Engineer: An aspartate on a loop of the target, a ParA family protein from Actinomycetes, faces CDR2 of a nanobody binder.

The target sequence: MTHYIGILNSKGGVGKTTTAIHLAQALVPQHSVELWDADPQGSATDWAYTTEEHGQPLPFPVASVNHREISRKTTEADFVLIDTPPGNSQVLDAAADRSTILIIPTKPASLDMTRVWATLDSIPATLPAIVLLTHANPRTISYQQAIEALDQAQIAVFDTPIKNLETIKNNANTYPKDLAGYEQVAAELLNLIGDES

The starting nanobody: QVQLQESGGGLVQAGGSLRLSCAASERLSLIYAMGWFRQAPGREREFLAQIKWSSGRTYYAESVKDRTTISRDNAKNTVYLEMNNLNADDTGIYFCAARDLRWLGSDDGYHYWGQGTQVTVSS

Computed backbone of the complex, before any changes:
């Protein structure tokens, strides 16, 4: 059985493509994974191409998809990660309809947090969703305020934040050697799904 | 649907301990957290403890944290509550509850509830 994981936020620049690539790679040692790049900017597709050119291809296929392909494309993989663009209702609807679980990457800044609420309002209430805090520094007031806001609103959040911004920047368009905590995010995800696929 | 069944209630001596369990009817999938509540007669239902299913991280109500432990056994689809140094004020119906990953806004946040188990503390 294939688990479809949509990676969505209405705001750009919160780490959607980075999350898709790193999480896919964290899952690969134990599972088969495909990444479907639904963003017209094609950042995940470009990332995969660049690593191939440098002789270190990503350990999972990356395919460019439109909203119709999200609904119709079949696979034998254990996981499909769907990297979505901000603000495209057709792609968002298709990803939400196909997904087993949504991951909402967001920065802990107050403006980015309001987009979590907007993203949740734009999806079906029955669709499982969980926030991933990116660009996080747990020592900051903004991080603590974000955790408190999520807790007060009873919004699910991964316990593992993505903290190492420099590692993430250095990984861009490379084969990531340091997954910057995404291994722990993958472990939490597998526990939530409760499946060995 | 997940169905929750509490067990381990009954009569307990003051100063003693209780160990409650809550078995899920099926494998826990897409459940974010499980928790324990209690309700004494004529009082509001009171939060006791929560465990996040994904990570095992725990959270406790301040009033009971020094004598209470929540734990889980993924293989048995079971969550446990242990509470020590019981007194008469601990008498009530104890409920297991689960939060799924659906966003519920600022409401209660728990979607599934057990039917509860009676705990009575005698002197």

What kind of evidence do we have?

Analyst: Every structure and outcome here is computed, and none is measured. That aspartate is Asp159. Numbering runs sequentially along each chain, with no antibody scheme.

Engineer: Take L30M. In CDR1, Leu30 rests on target Pro128 and shares a backbone hydrogen bond with Leu192.

Analyst: Predicted affinity is essentially unchanged, so the starting design remains the current lead. Methionine keeps both contacts and reaches target Ile101 and Ile193, suggesting that either greasy side chain suits this spot.

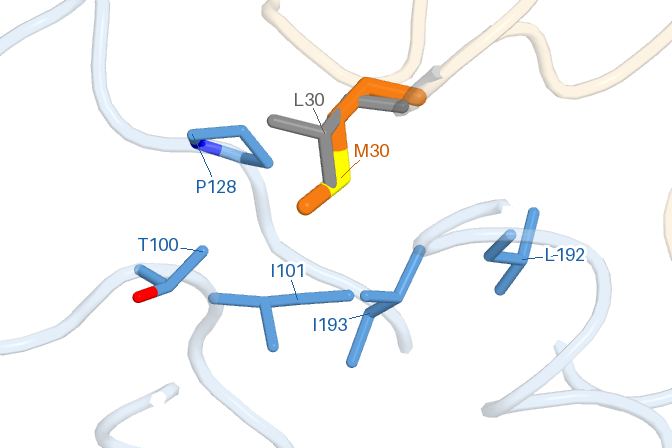
L30M near target Ile101, Pro128, Leu192 and Ile193, with the old side chain gray, the new one orange and target residues blue. These views use one predicted model apiece and draw its polar contacts as dashes; the discussion ignores those that don't recur across predictions.

Engineer: And L101E? This CDR3 leucine nestles against target Ile101, Pro128, Ile130 and Leu192, with a backbone bond to Ala129.

Analyst: A large predicted loss. No reliable binding arrangement emerges, probably because burying a charge in that hydrophobic patch is costly.

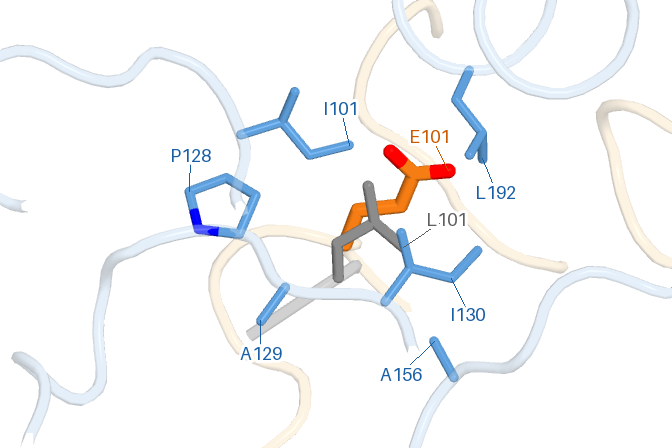
L101E overlaid on the earlier pose, among target Ile101, Pro128, Ile130 and Leu192.

Engineer: What about Y32S in CDR1? Tyr32 lies against target Ala156 and hydrogen-bonds to the Val157 backbone.

Analyst: It is expected to reduce affinity. Serine only grazes Ala156 and Leu192, and seems too short to supply the ring's packing or its hydrogen bond.

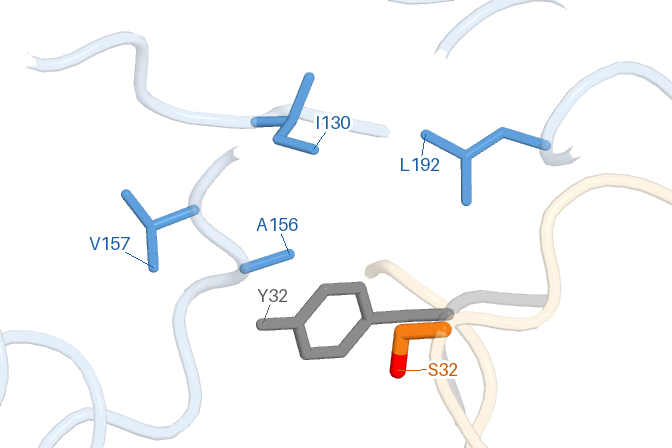
Y32S beside target Ala156, Val157 and Leu192.

Engineer: In CDR2, Ser55 hydrogen-bonds to target Asp159 and touches Glu188. How does S55P fare?

Analyst: The candidate is predicted to bind more weakly. Proline still touches Asp159 but cannot donate a hydrogen bond, and neighboring binder Ser54 loses its packing against Glu188 and Leu192. Both changes may contribute.

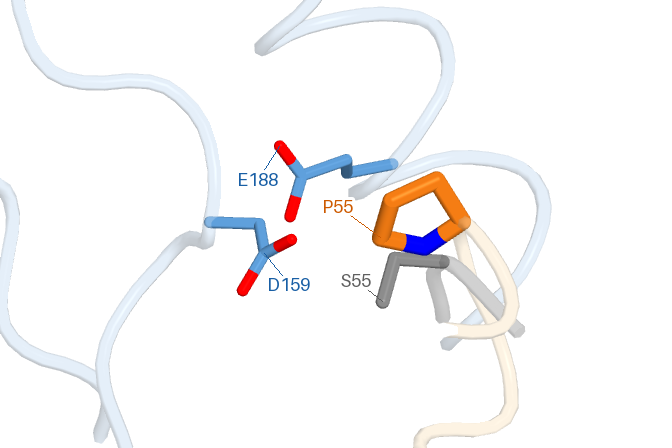
S55P with target Asp159 and Glu188.

Engineer: Then G109P, where the CDR3 glycine's backbone bonds to target Gln154?

Analyst: The prediction hardly moves, so Gly109 stays. Proline leans on Gln154 instead, suggesting that the bond is replaceable.

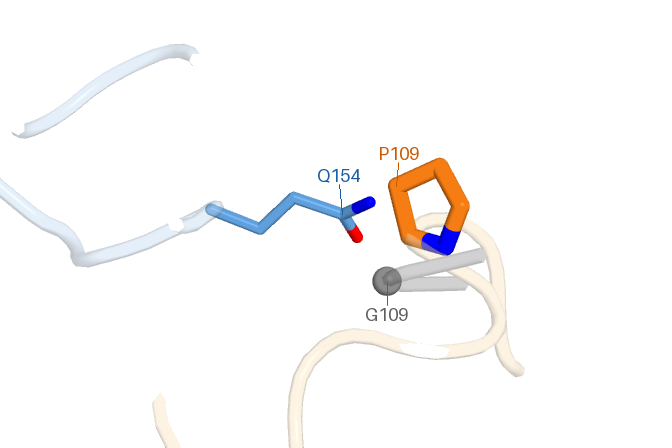
G109P next to target Gln154.

Engineer: Lys52 in CDR2 forms a salt bridge with target Asp159 and a hydrogen bond to the Val157 backbone. What does K52R do?

Analyst: It is neutral in the predictions and is not kept. Arginine holds the salt bridge and drops the Val157 bond, so the shared positive charge may be what matters.

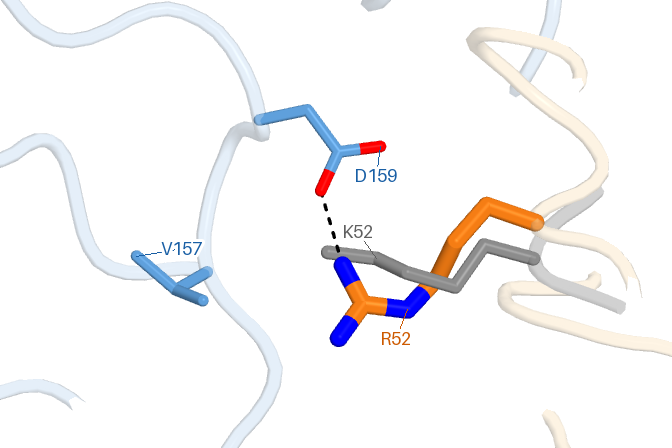
K52R with target Val157 and Asp159.

Engineer: And R99Y? Arg99 of CDR3 lies against target Gln154.

Analyst: That is predicted to destabilize the complex severely, leaving no trustworthy pose. One packing contact hardly explains so large an effect; the arginine may also help shape CDR3.

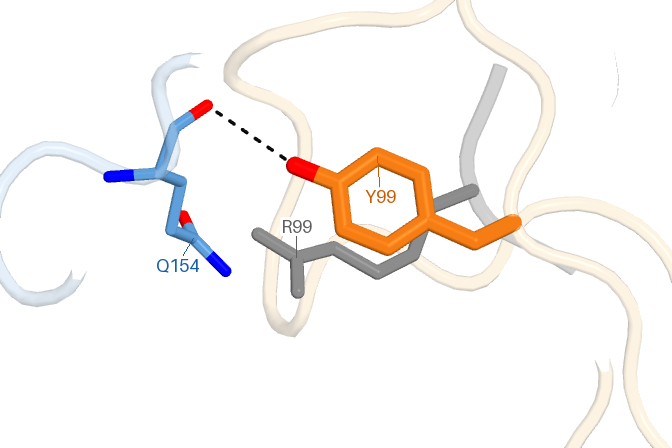
R99Y beside target Gln154.

Engineer: Gly105 in CDR3 only brushes target Ala153 and Gln154. What happens with G105S?

Analyst: No real change is predicted, and the current lead stands. Serine merely skims Gln154, apparently adding nothing useful.

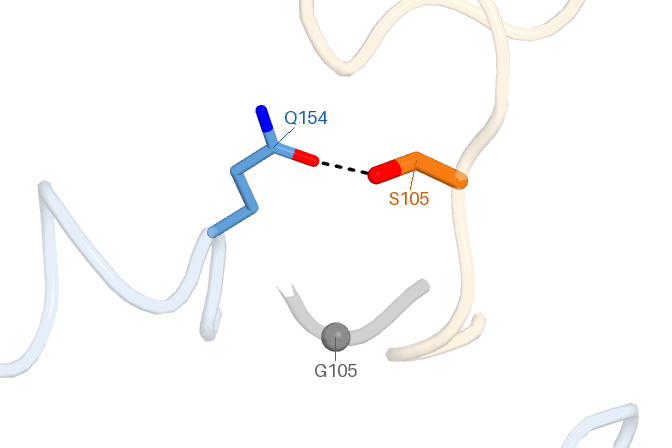
G105S near target Gln154, with the old binder overlaid on the new pose.

Engineer: Consider S55T, at the serine that bonds to target Asp159 and touches Glu188.

Analyst: A predicted gain, making this candidate the current lead. Threonine preserves those contacts, while binder Trp103 picks up target Trp117. Unlike proline it retains a hydroxyl, and its branch may steady the loop, though the local contacts alone don't explain the gain.

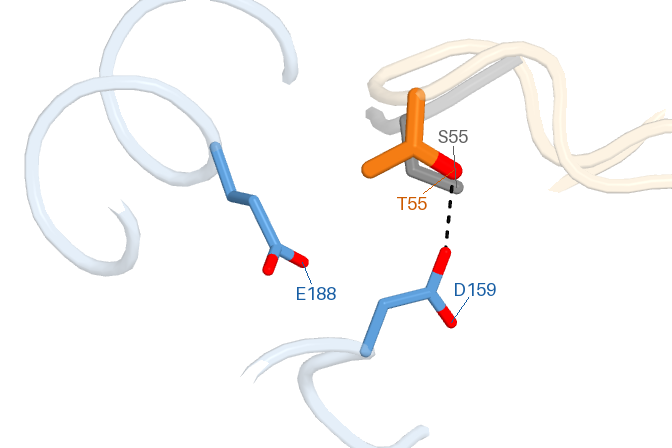
S55T with target Asp159 and Glu188.

Engineer: On that background, what of Y32L, replacing the tyrosine that meets target Ala156 and the Val157 backbone?

Analyst: Binding is predicted to be far weaker, with no dependable pose. Since serine also falls short, neither a small hydroxyl-bearing side chain nor hydrophobic bulk seems enough. The position probably needs tyrosine's ring and reach.

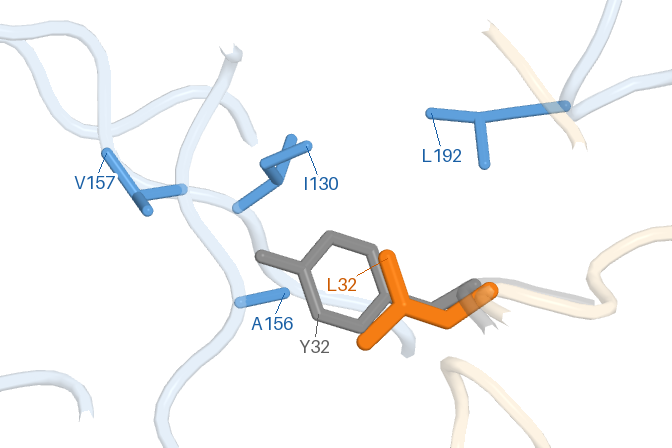
Y32L among target Ile130, Ala156, Val157 and Leu192.

Engineer: How about W103F? This CDR3 tryptophan now contacts target Trp117, Leu120 and Ile155 and bonds to the Ala153 backbone.

Analyst: It brings a predicted loss. Phenylalanine settles on Thr126 instead, and binder Leu101 loses its Ala129 bond and Ile130 contact. The smaller ring, lacking a hydrogen-bond donor, may let the loop slip.

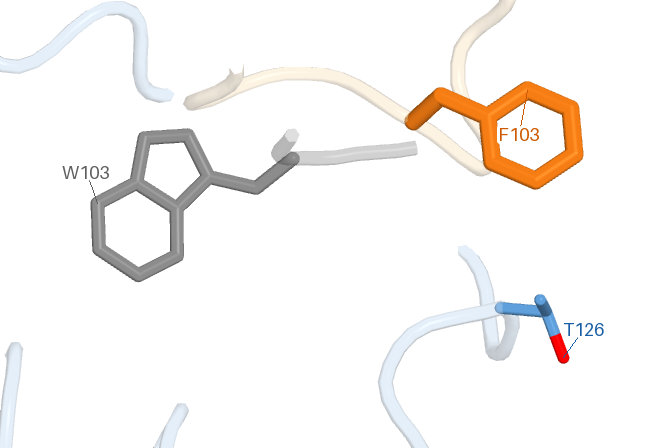
W103F near target Thr126, with the old binder overlaid on the new pose.

Engineer: Ser54 in CDR2 sits against target Glu188 and Leu192, its backbone bonded to Asn191. What is the effect of S54G?

Analyst: It is expected to enhance affinity and joins S55T in the current lead. Glycine keeps the Asn191 bond. Binder Ile31 gains a backbone bond to Leu192 and framework Asn74 bonds to Asn191, although Lys52 releases Val157. Removing the side chain plausibly lets the nanobody settle closer to this target helix.

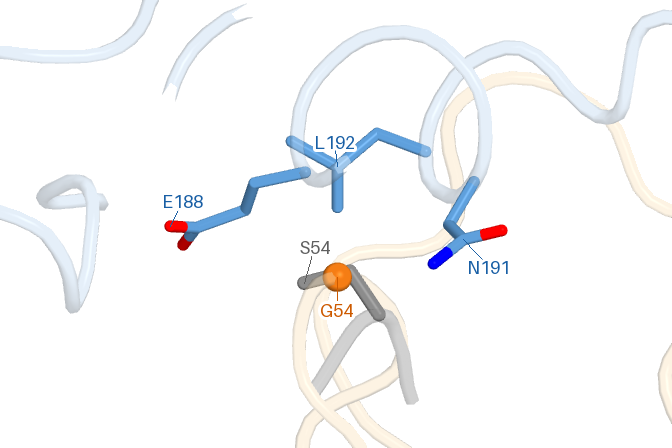
S54G beside target Glu188, Asn191 and Leu192.

Engineer: And L30Y? Leu30 currently touches target Ile101, Pro128 and Ile193, besides its backbone bond to Leu192.

Analyst: Predicted binding is about level, so leucine stays. Tyrosine retains those contacts and adds hydrogen bonds to target His3 and Thr100, but binder Trp103 loses Ala153 and Ile155. The changes may cancel out.

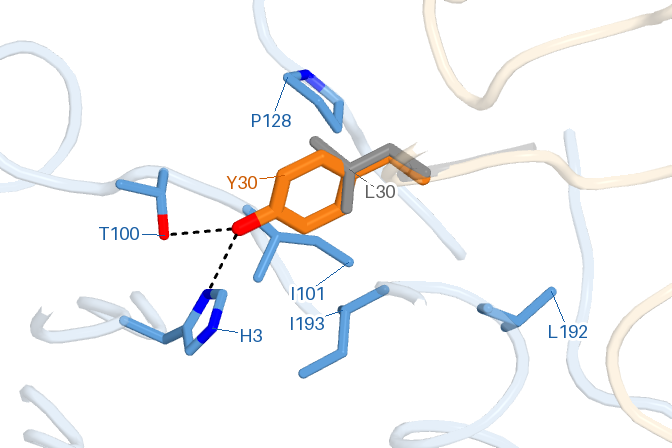
L30Y with target His3, Thr100, Ile101, Pro128 and Ile193.

Engineer: What about G54I, where the glycine offers only its backbone bond to target Asn191?

Analyst: The mutation is predicted to destabilize the complex. Isoleucine presses on Asn191 and Leu192, and binder Lys52 regains Val157, but the bonds from Ile31 and Asn74 disappear. That fits the idea that a side chain here holds the helix away.

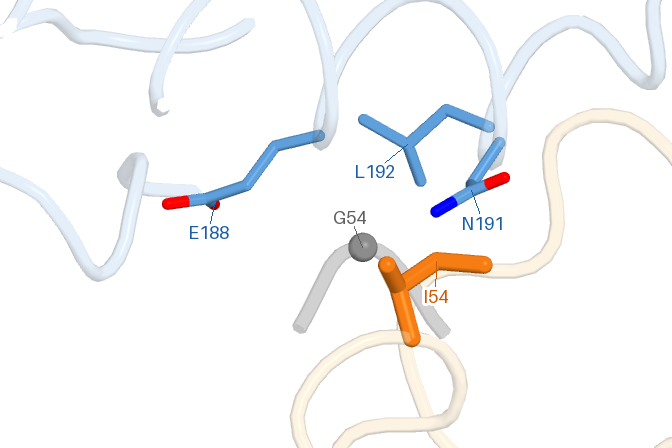
G54I against target Glu188, Asn191 and Leu192.

Engineer: Ile31 in CDR1 meets target Leu192 backbone to backbone. How does I31S do?

Analyst: The predicted loss is large, and no convincing pose is found. Serine could make the same backbone bond, so the contacts don't account for it. Isoleucine may support the fold of CDR1.

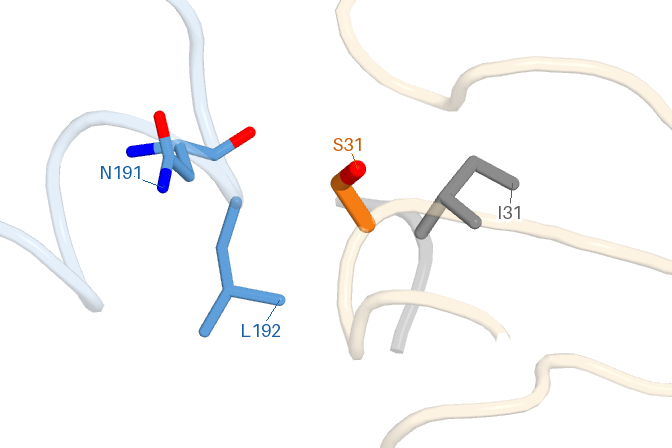
I31S near target Asn191 and Leu192.

Engineer: And G105R, at the CDR3 glycine that has no steady target contact?

Analyst: This candidate is predicted to bind more tightly and becomes the current lead. Arginine lies along target Leu120 and Ala125 and hydrogen-bonds to the backbones of Pro124, Ala125 and Leu127. It probably spans a gap that glycine and serine cannot, bringing its guanidinium group to exposed carbonyls. The interface also shifts: binder Trp103 moves onto Thr126, and Ile31 gives up its Leu192 bond.

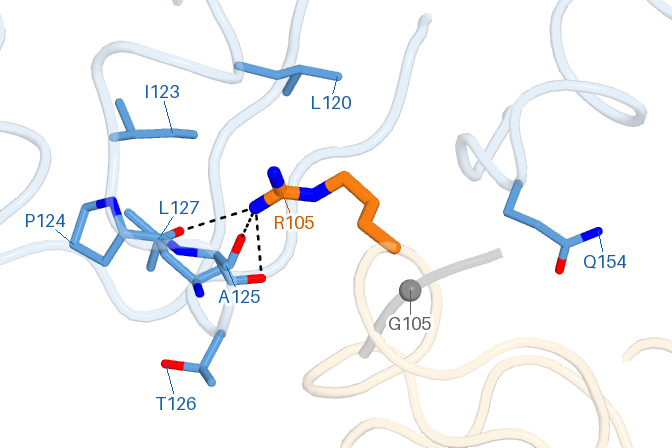
G105R with target Leu120, Pro124, Ala125 and Leu127, the old binder overlaid on the new pose.

Engineer: Which design comes out best overall?

Analyst: The one carrying S54G+S55T+G105R, with a confidently modelled interface and a large predicted gain over the start.

Its sequence: QVQLQESGGGLVQAGGSLRLSCAASERLSLIYAMGWFRQAPGREREFLAQIKWGTGRTYYAESVKDRTTISRDNAKNTVYLEMNNLNADDTGIYFCAARDLRWLRSDDGYHYWGQGTQVTVSS

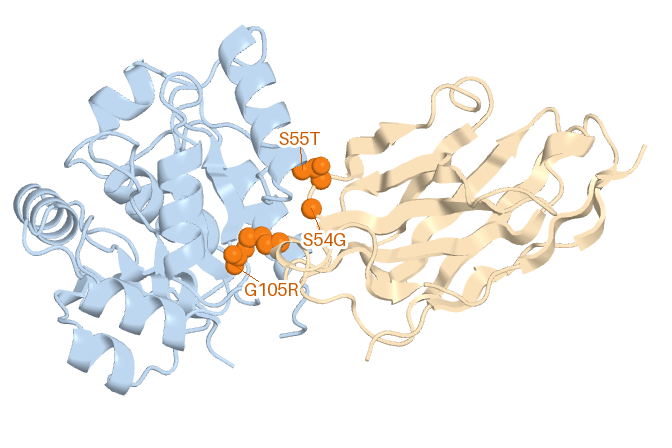
The final complex, with the target pale blue, the binder pale orange and the side chains at the mutated positions as orange spheres.

Engineer: So what does this target want from a binder?

Analyst: The predictions favor a hydrophobic Leu101 against target Pro128 and Ile130, and Tyr32 reaching the Val157 backbone. Around target Asp159, they favor the positive charges of binder Lys52 and Arg57, with threonine's hydroxyl at 55. Glycine suits binder position 54, beside the helix bearing Asn191, and a long hydrogen-bond donor, arginine, suits 105, facing the target loop from Pro124 to Leu127. Binder Ile31, Arg99 and Trp103 are best kept, though their roles are less clear, while position 30 tolerates leucine, methionine or tyrosine. The predictions argue against an acid at 101, a shorter side chain at 32, bulk at 54 and proline at 55.